A lone phenylalanine is the only aromatic residue in a largely hydrophobic site on the BACK domain of human Kelch-like protein 12, the target of this 83-residue minibinder. All structures and binding effects described here are computed predictions, not laboratory measurements.

Target sequence: CLGIRDFAETHNCVDLMQAAEVFSQKHFPEVVQHEEFILLSQGEVEKLIKCDEIQVDSEEPVFEAVINWVKHAKKEREESLPNLLQYVRMPLLTPRYITDVI

Starting binder sequence: MLRLMMRVLRVIMAPYPKSAIRDNYRPAEELYEIAKKIKRAKSPEERRFYKRELMRVLERIDPKYRFPFMINAAIIVLMEPHP

Folding the sequences together gives this model.
């Protein structure tokens, strides 16, 4: 998914880039678990998570993606946390999930 | 890290009046310290103790704001380094 998007940019194939973006939106939980996700910049992560067209059954994968991205390089990325969390729909997180995290 | 987590709390509480954070600033500080102790706990017994303490602080917060404060505490636990 992310690798396909990088390939499309290298070969200057705009239609393939658009299809890769749609694929990432439809398969968001799989995309954010991929090793290449943690290599994205803050801006790239913001673009991915603020898209309303993300196909998720619940908000917990979005929340976890942000936390995991920040934790991968905590010293460099912790100041990004307020910016990225503004795009997470916190009221959709379940109380059971939150109590289990604590 | 407290200042960062208070900024995060403001993001979580964005739909609510600013007074909700102001009036609960001391509970927010208590939750921050307790959440760190939960992550740093060295035994299951110690962890259960601090989880109970966290819940007691939450009971002092207006029920309509408790979930946002719980989310903030969860983020603190997730972000705190394991000892």

Binder helix 1 lies against target residues from E78 to M90, helix 4 covers target F63 and its neighbours, and helices 2 and 3 reach target I102. Replacements always refer to the binder and are made on the current lead, initially this design.

## Variant 1: P81M

Binder P81, a loop residue just past helix 4, only grazes target K74. With methionine here, the variant scores below the starting design, which is retained. The new side chain merely brushes target K71, while binder K51 shifts from target I102 to the T99 backbone. The replacement may sacrifice proline's rigidity without adding useful packing.

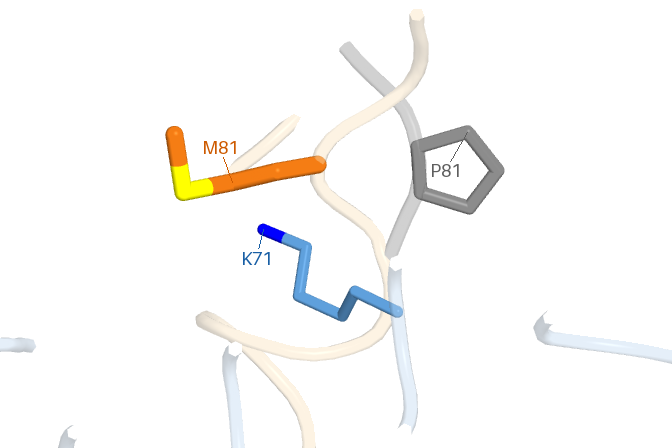
P81M near target K71, with the old binder overlaid on the new pose, the old side chain in gray, the new in orange and the target in blue. Here and below, any dashes link polar atoms that lie close in one sampled model; the text counts only contacts that most of the models share.

## Variant 2: K51R

In helix 3, binder K51 rests against target I102. The arginine variant scores slightly above the starting design and becomes the current lead. R51 keeps the packing and adds a hydrogen bond to the I102 backbone, probably because its guanidinium group offers more reach and more donors.

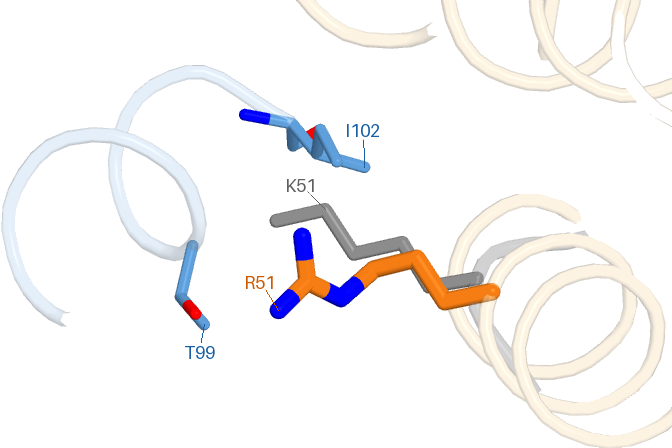
K51R beside target T99 and I102.

## Variant 3: P44K, F67H, M70A

Binder P44 in helix 3 has no stable target contact. In helix 4, F67 lies against target L93, T94, P95 and I98, and M70 also meets I98. The combination is inferior by the score and is dropped. H67 hydrogen-bonds to the target L93 backbone and retains P95, A70 hardly reaches the target, and K44 stays unengaged. Thinner packing on I98 or loss of the proline could be responsible.

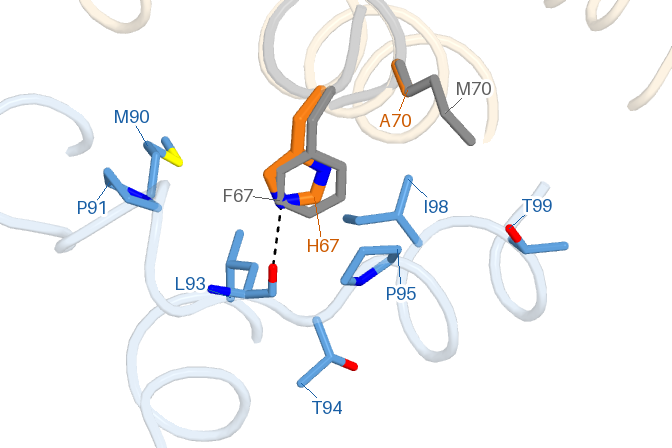
F67H and M70A with target L93, P95 and I98.

## Variant 4: F67H

Histidine alone now replaces binder F67, which covers target L93, T94, P95 and I98. The variant scores level with the current lead, so F67 stays. H67 touches P95 and bonds to the L93 backbone, apparently offsetting the lost nonpolar contact. This replacement by itself therefore does not account for variant 3.

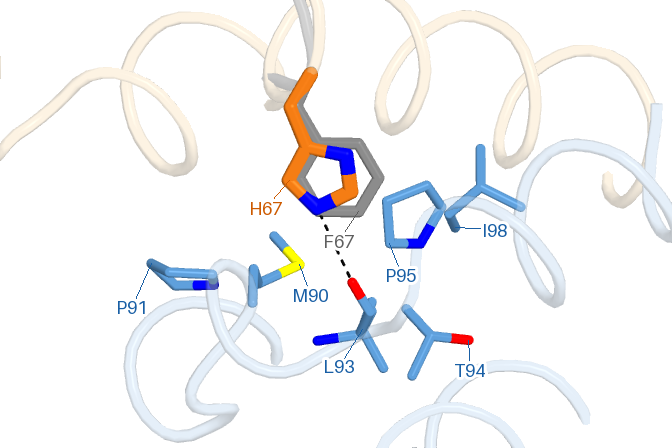
F67H against target L93, T94, P95 and I98.

## Variant 5: V8I, F67K, M79L

Binder V8 in helix 1 contacts target L81, P82 and L85, while F67 covers the patch around target P95. At the end of helix 4, M79 meets target K71, K74 and L81, with a backbone hydrogen bond to K74. This variant scores below the current lead and is set aside. I8 keeps valine's partners, K67 bonds to the target P91 and L93 backbones but packs only against I98, and L79 retains just L81. Reduced packing at either helix 4 position is a plausible cause.

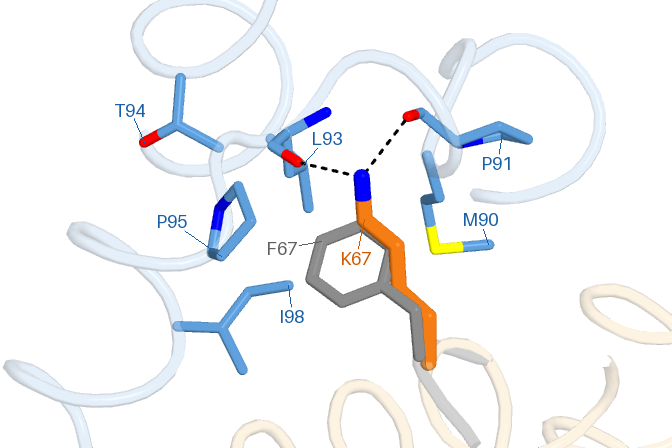
F67K with target P91, L93, P95 and I98.

## Variant 6: V11S, R47F, M79L

Binder V11 in helix 1 sits against target P82, L85 and Q86, R47 in helix 3 bonds to the target I102 backbone, and M79 spans target K71, K74 and L81. By the score, the result is inferior, and the lead stands. S11 gains hydrogen bonds to the P82 and Q86 backbones but leaves L85, and L79 leaves L81. F47 only skims I102, to which binder R51 also loses its bond. The new polar contacts seem insufficient to repay these scattered losses.

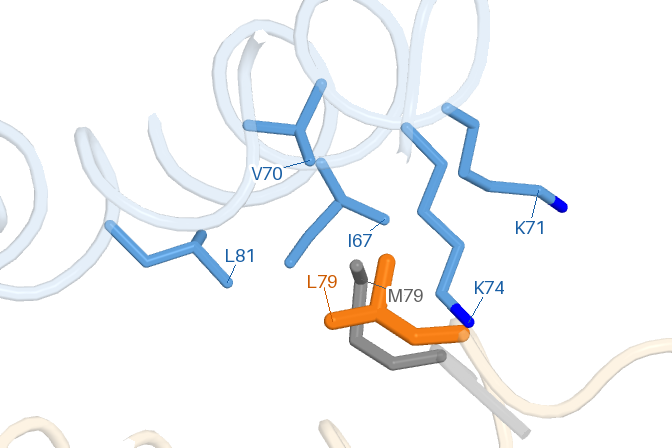
M79L among target K71, K74 and L81.

## Variant 7: F67N, A74V, I75M

All three positions lie in binder helix 4: F67 covers the target P95 patch, A74 faces target I98, V101 and I102, and I75 touches target F63. The variant scores far below the current lead and is discarded. V74 adds F63 and M75 adds target I67, L81 and L85, but N67 makes almost no contact, and binder I71 loses target L93 and I98. Extra bulk may unseat the helix, or asparagine may be too small for its patch.

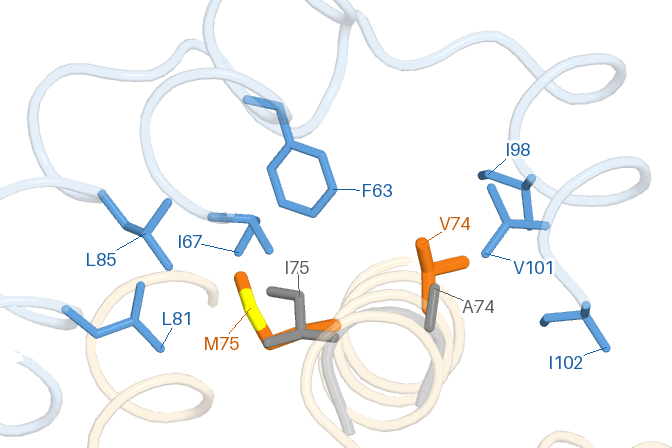
A74V and I75M with target F63, I67, L85, I98 and V101.

## Variant 8: V11I, F67Y, A73I

Binder V11 contacts target P82, L85 and Q86, F67 lies on the target P95 patch, and A73 in helix 4 grazes target I102. Enlarging all three is inferior by the score, so none is kept. Y67 bonds to the target L93 and T94 backbones and I73 packs against I102, but I11 loses L85 and binder V8 loses P82. A poorer fit of helix 1 may outweigh the gains.

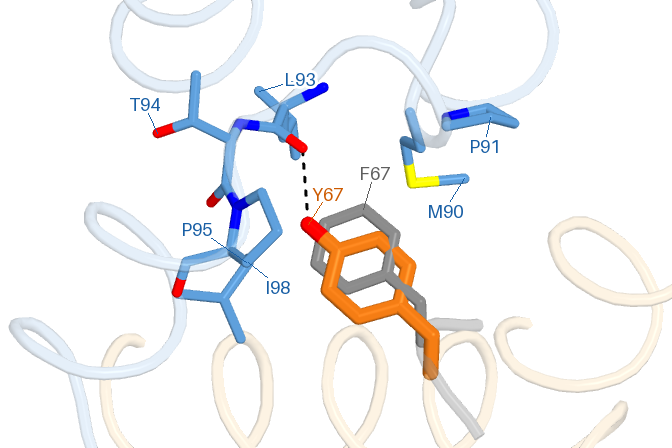
F67Y beside target L93, T94, P95 and I98.

## Variant 9: V11L, I71M, L78I

Binder V11 touches target P82, L85 and Q86. In helix 4, I71 contacts target M90, L93 and I98, and L78 contacts target F63, I67 and V101. The current lead scores above this variant and remains. L11 trades P82 for M90, I78 preserves leucine's contacts, and M71 holds only M90. Binder F67 also loses target L93 and T94, suggesting that shape matters here even among hydrophobic side chains.

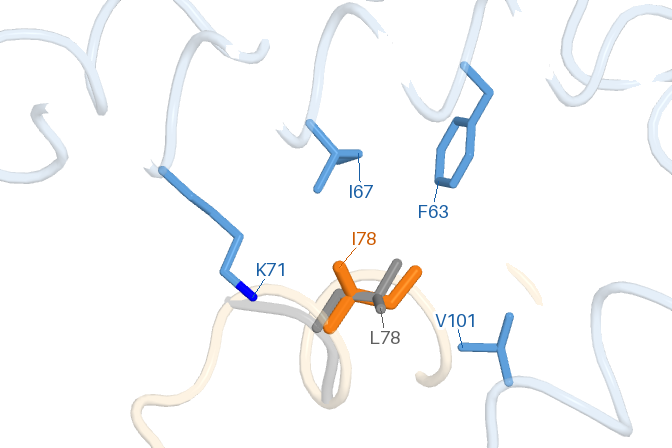
L78I with target F63, I67, K71 and V101.

## Variant 10: K37R, M70A, E80T

Binder M70 leans on target I98, whereas K37 in helix 2 and E80 in the last loop have no lasting target contact. This variant is superior by the score, and all three replacements carry forward. R37 and T80 remain unengaged, and A70 only brushes target I98 and I102, so the contacts do not explain the gain. Methionine at position 70 appears dispensable in this setting.

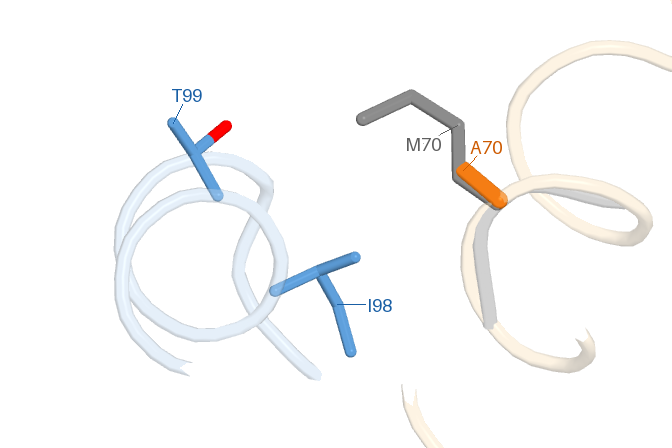
M70A near target I98 and T99.

## Variant 11: K42R, F49Y, F67H

Binder K42 in a loop and F49 in helix 3 lack stable target contacts, while F67 covers target L93, T94, P95 and I98. Scoring slightly above the current lead, the variant takes its place. H67 again bonds to the L93 backbone and touches P95, and R42 and Y49 stay off the target. Since F67H alone is neutral in variant 4, the small gain may arise indirectly from the other two.

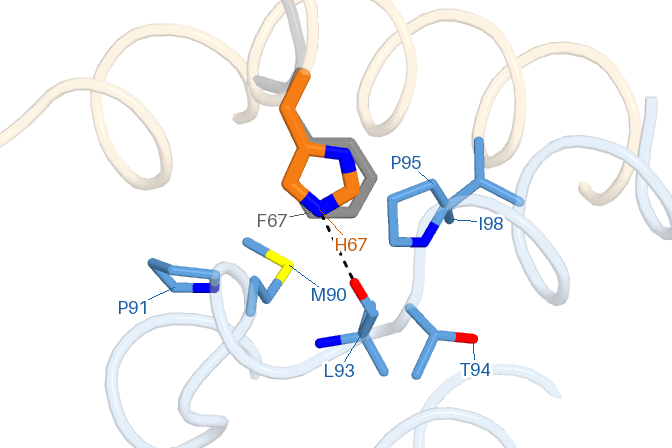
F67H with target L93 and P95.

## Variant 12: V11H

Binder V11 nestles among target P82, L85 and Q86. With histidine as the only change, the variant scores far below the current lead, and valine stays. H11 keeps only P82, suggesting that a larger, polar ring fits this spot poorly. The serine, isoleucine and leucine variants are consistent with a preference for valine, although each carries other replacements.

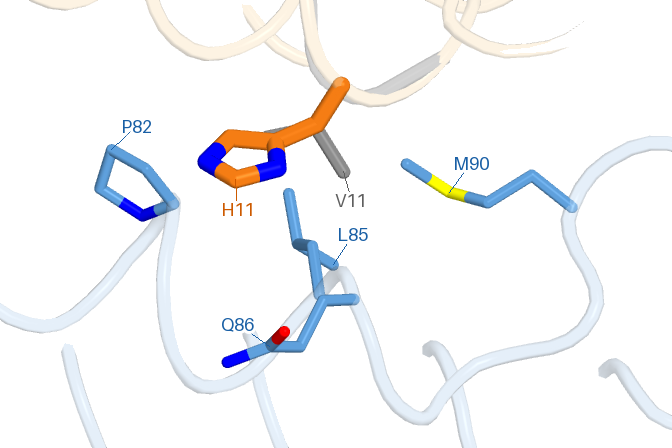
V11H among target P82, L85, Q86 and M90.

## Variant 13: R7W, V77M, L78V

Binder R7 in helix 1 forms a salt bridge with target E79 and touches P82. In helix 4, V77 skims target V101, and L78 contacts target F63, I67 and V101. The variant is far inferior by the score and is not kept. W7 retains P82 without the salt bridge, and the shorter V78 loses F63 and V101, although M77 reaches target I102. Either loss could underlie the drop.

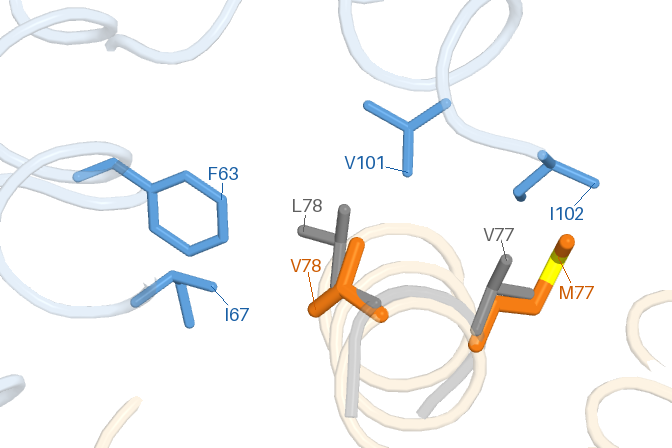
L78V and V77M with target F63, I67, V101 and I102.

## Variant 14: H67F

Binder H67, which bonds to the target L93 backbone and touches P95, reverts to phenylalanine. The score is essentially unchanged, and H67 remains. F67 gives up the bond and regains packing against target L93, T94 and I98. As in variant 4, the two rings seem to offer comparable benefits.

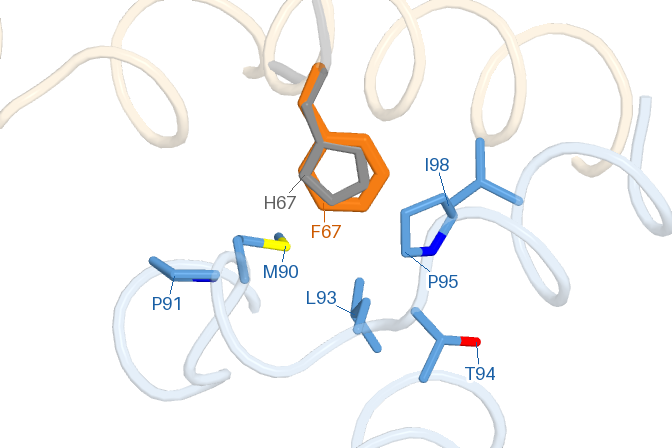
H67F against target L93, T94, P95 and I98.

## Variant 15: H67K

Lysine replaces binder H67 at its contact with target L93 and P95. This variant scores below the current lead, which keeps histidine. K67 bonds to the target P91 and L93 backbones and reaches I98, but leaves P95, while binder A74 loses I98. A ring against the proline probably contributes more than extra hydrogen bonding from a flexible, charged chain.

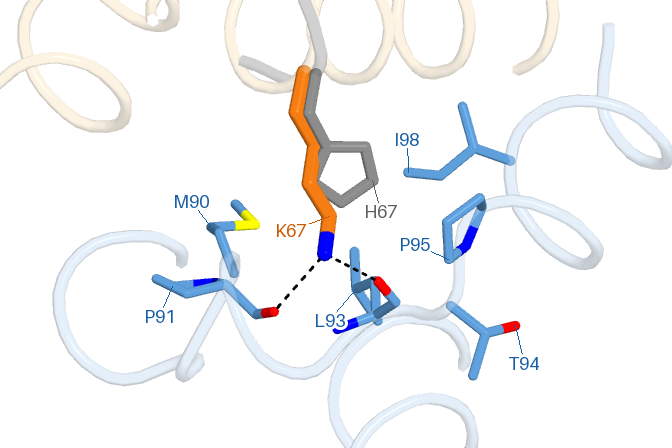
H67K beside target P91, L93, P95 and I98.

## Variant 16: R37K, R51K, H67F

Three binder residues revert: R37, with no stable target contact; R51, bonded to the target I102 backbone; and H67, at target L93 and P95. The outcome is inferior by the score, leaving the lead unchanged. K37 stays unengaged, K51 loses the hydrogen bond, and F67 recovers its broad packing. Binder I12 and A74 also lose target M90 and I102, respectively. Because H67F alone is neutral, the arginines are the likelier cause, in line with variant 2 for R51.

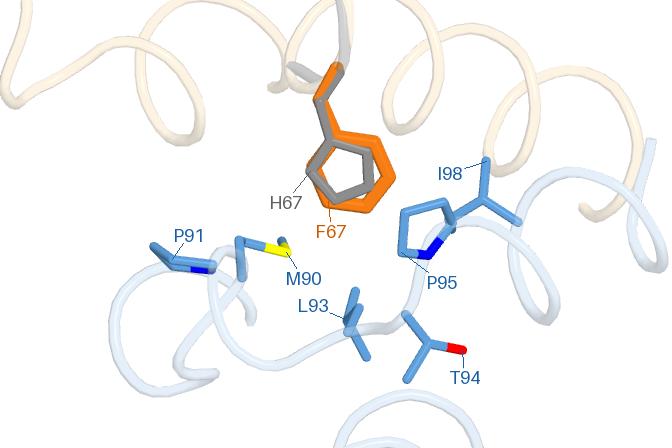
H67F with target M90, L93, P95 and I98.

## Final design and target preferences

Variant 11 is the best overall, carrying K37R, K42R, F49Y, K51R, F67H, M70A and E80T. It scores far above the starting design, and its interface is predicted with confidence.

Final binder sequence: MLRLMMRVLRVIMAPYPKSAIRDNYRPAEELYEIAKRIKRARSPEERRYYRRELMRVLERIDPKYRHPFAINAAIIVLMTPHP

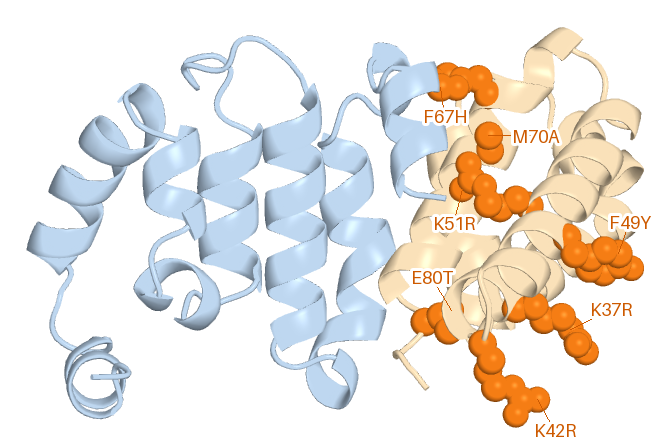
The final complex, with the target in pale blue, the binder in pale orange and side chains that differ from the start as orange spheres.

The predictions favor preserving the original hydrophobic core of the interface. On binder helix 4, I71, A74, I75, L78 and M79 cover the surface formed by target F63, I67, L81, M90, I98 and V101. On helix 1, L4, V8, V11 and I12 pack along the target from E78 to M90, and R7 pairs with target E79. Evidence for a compact nonpolar side chain is clearest at binder position 11; the rest is inferred from contacts or combined replacements.

At the edges, the predictions favor a histidine or phenylalanine ring at binder position 67 against target P95 and, slightly, arginine at 51 for the target I102 backbone. They disfavor histidine at binder position 11, lysine at 67 and methionine at 81. Less certainly, they disfavor enlarging binder A74 and I75, shortening L78, or replacing R7, I71 or M79. Added hydrogen bonds do not reliably improve predicted binding when close packing is lost.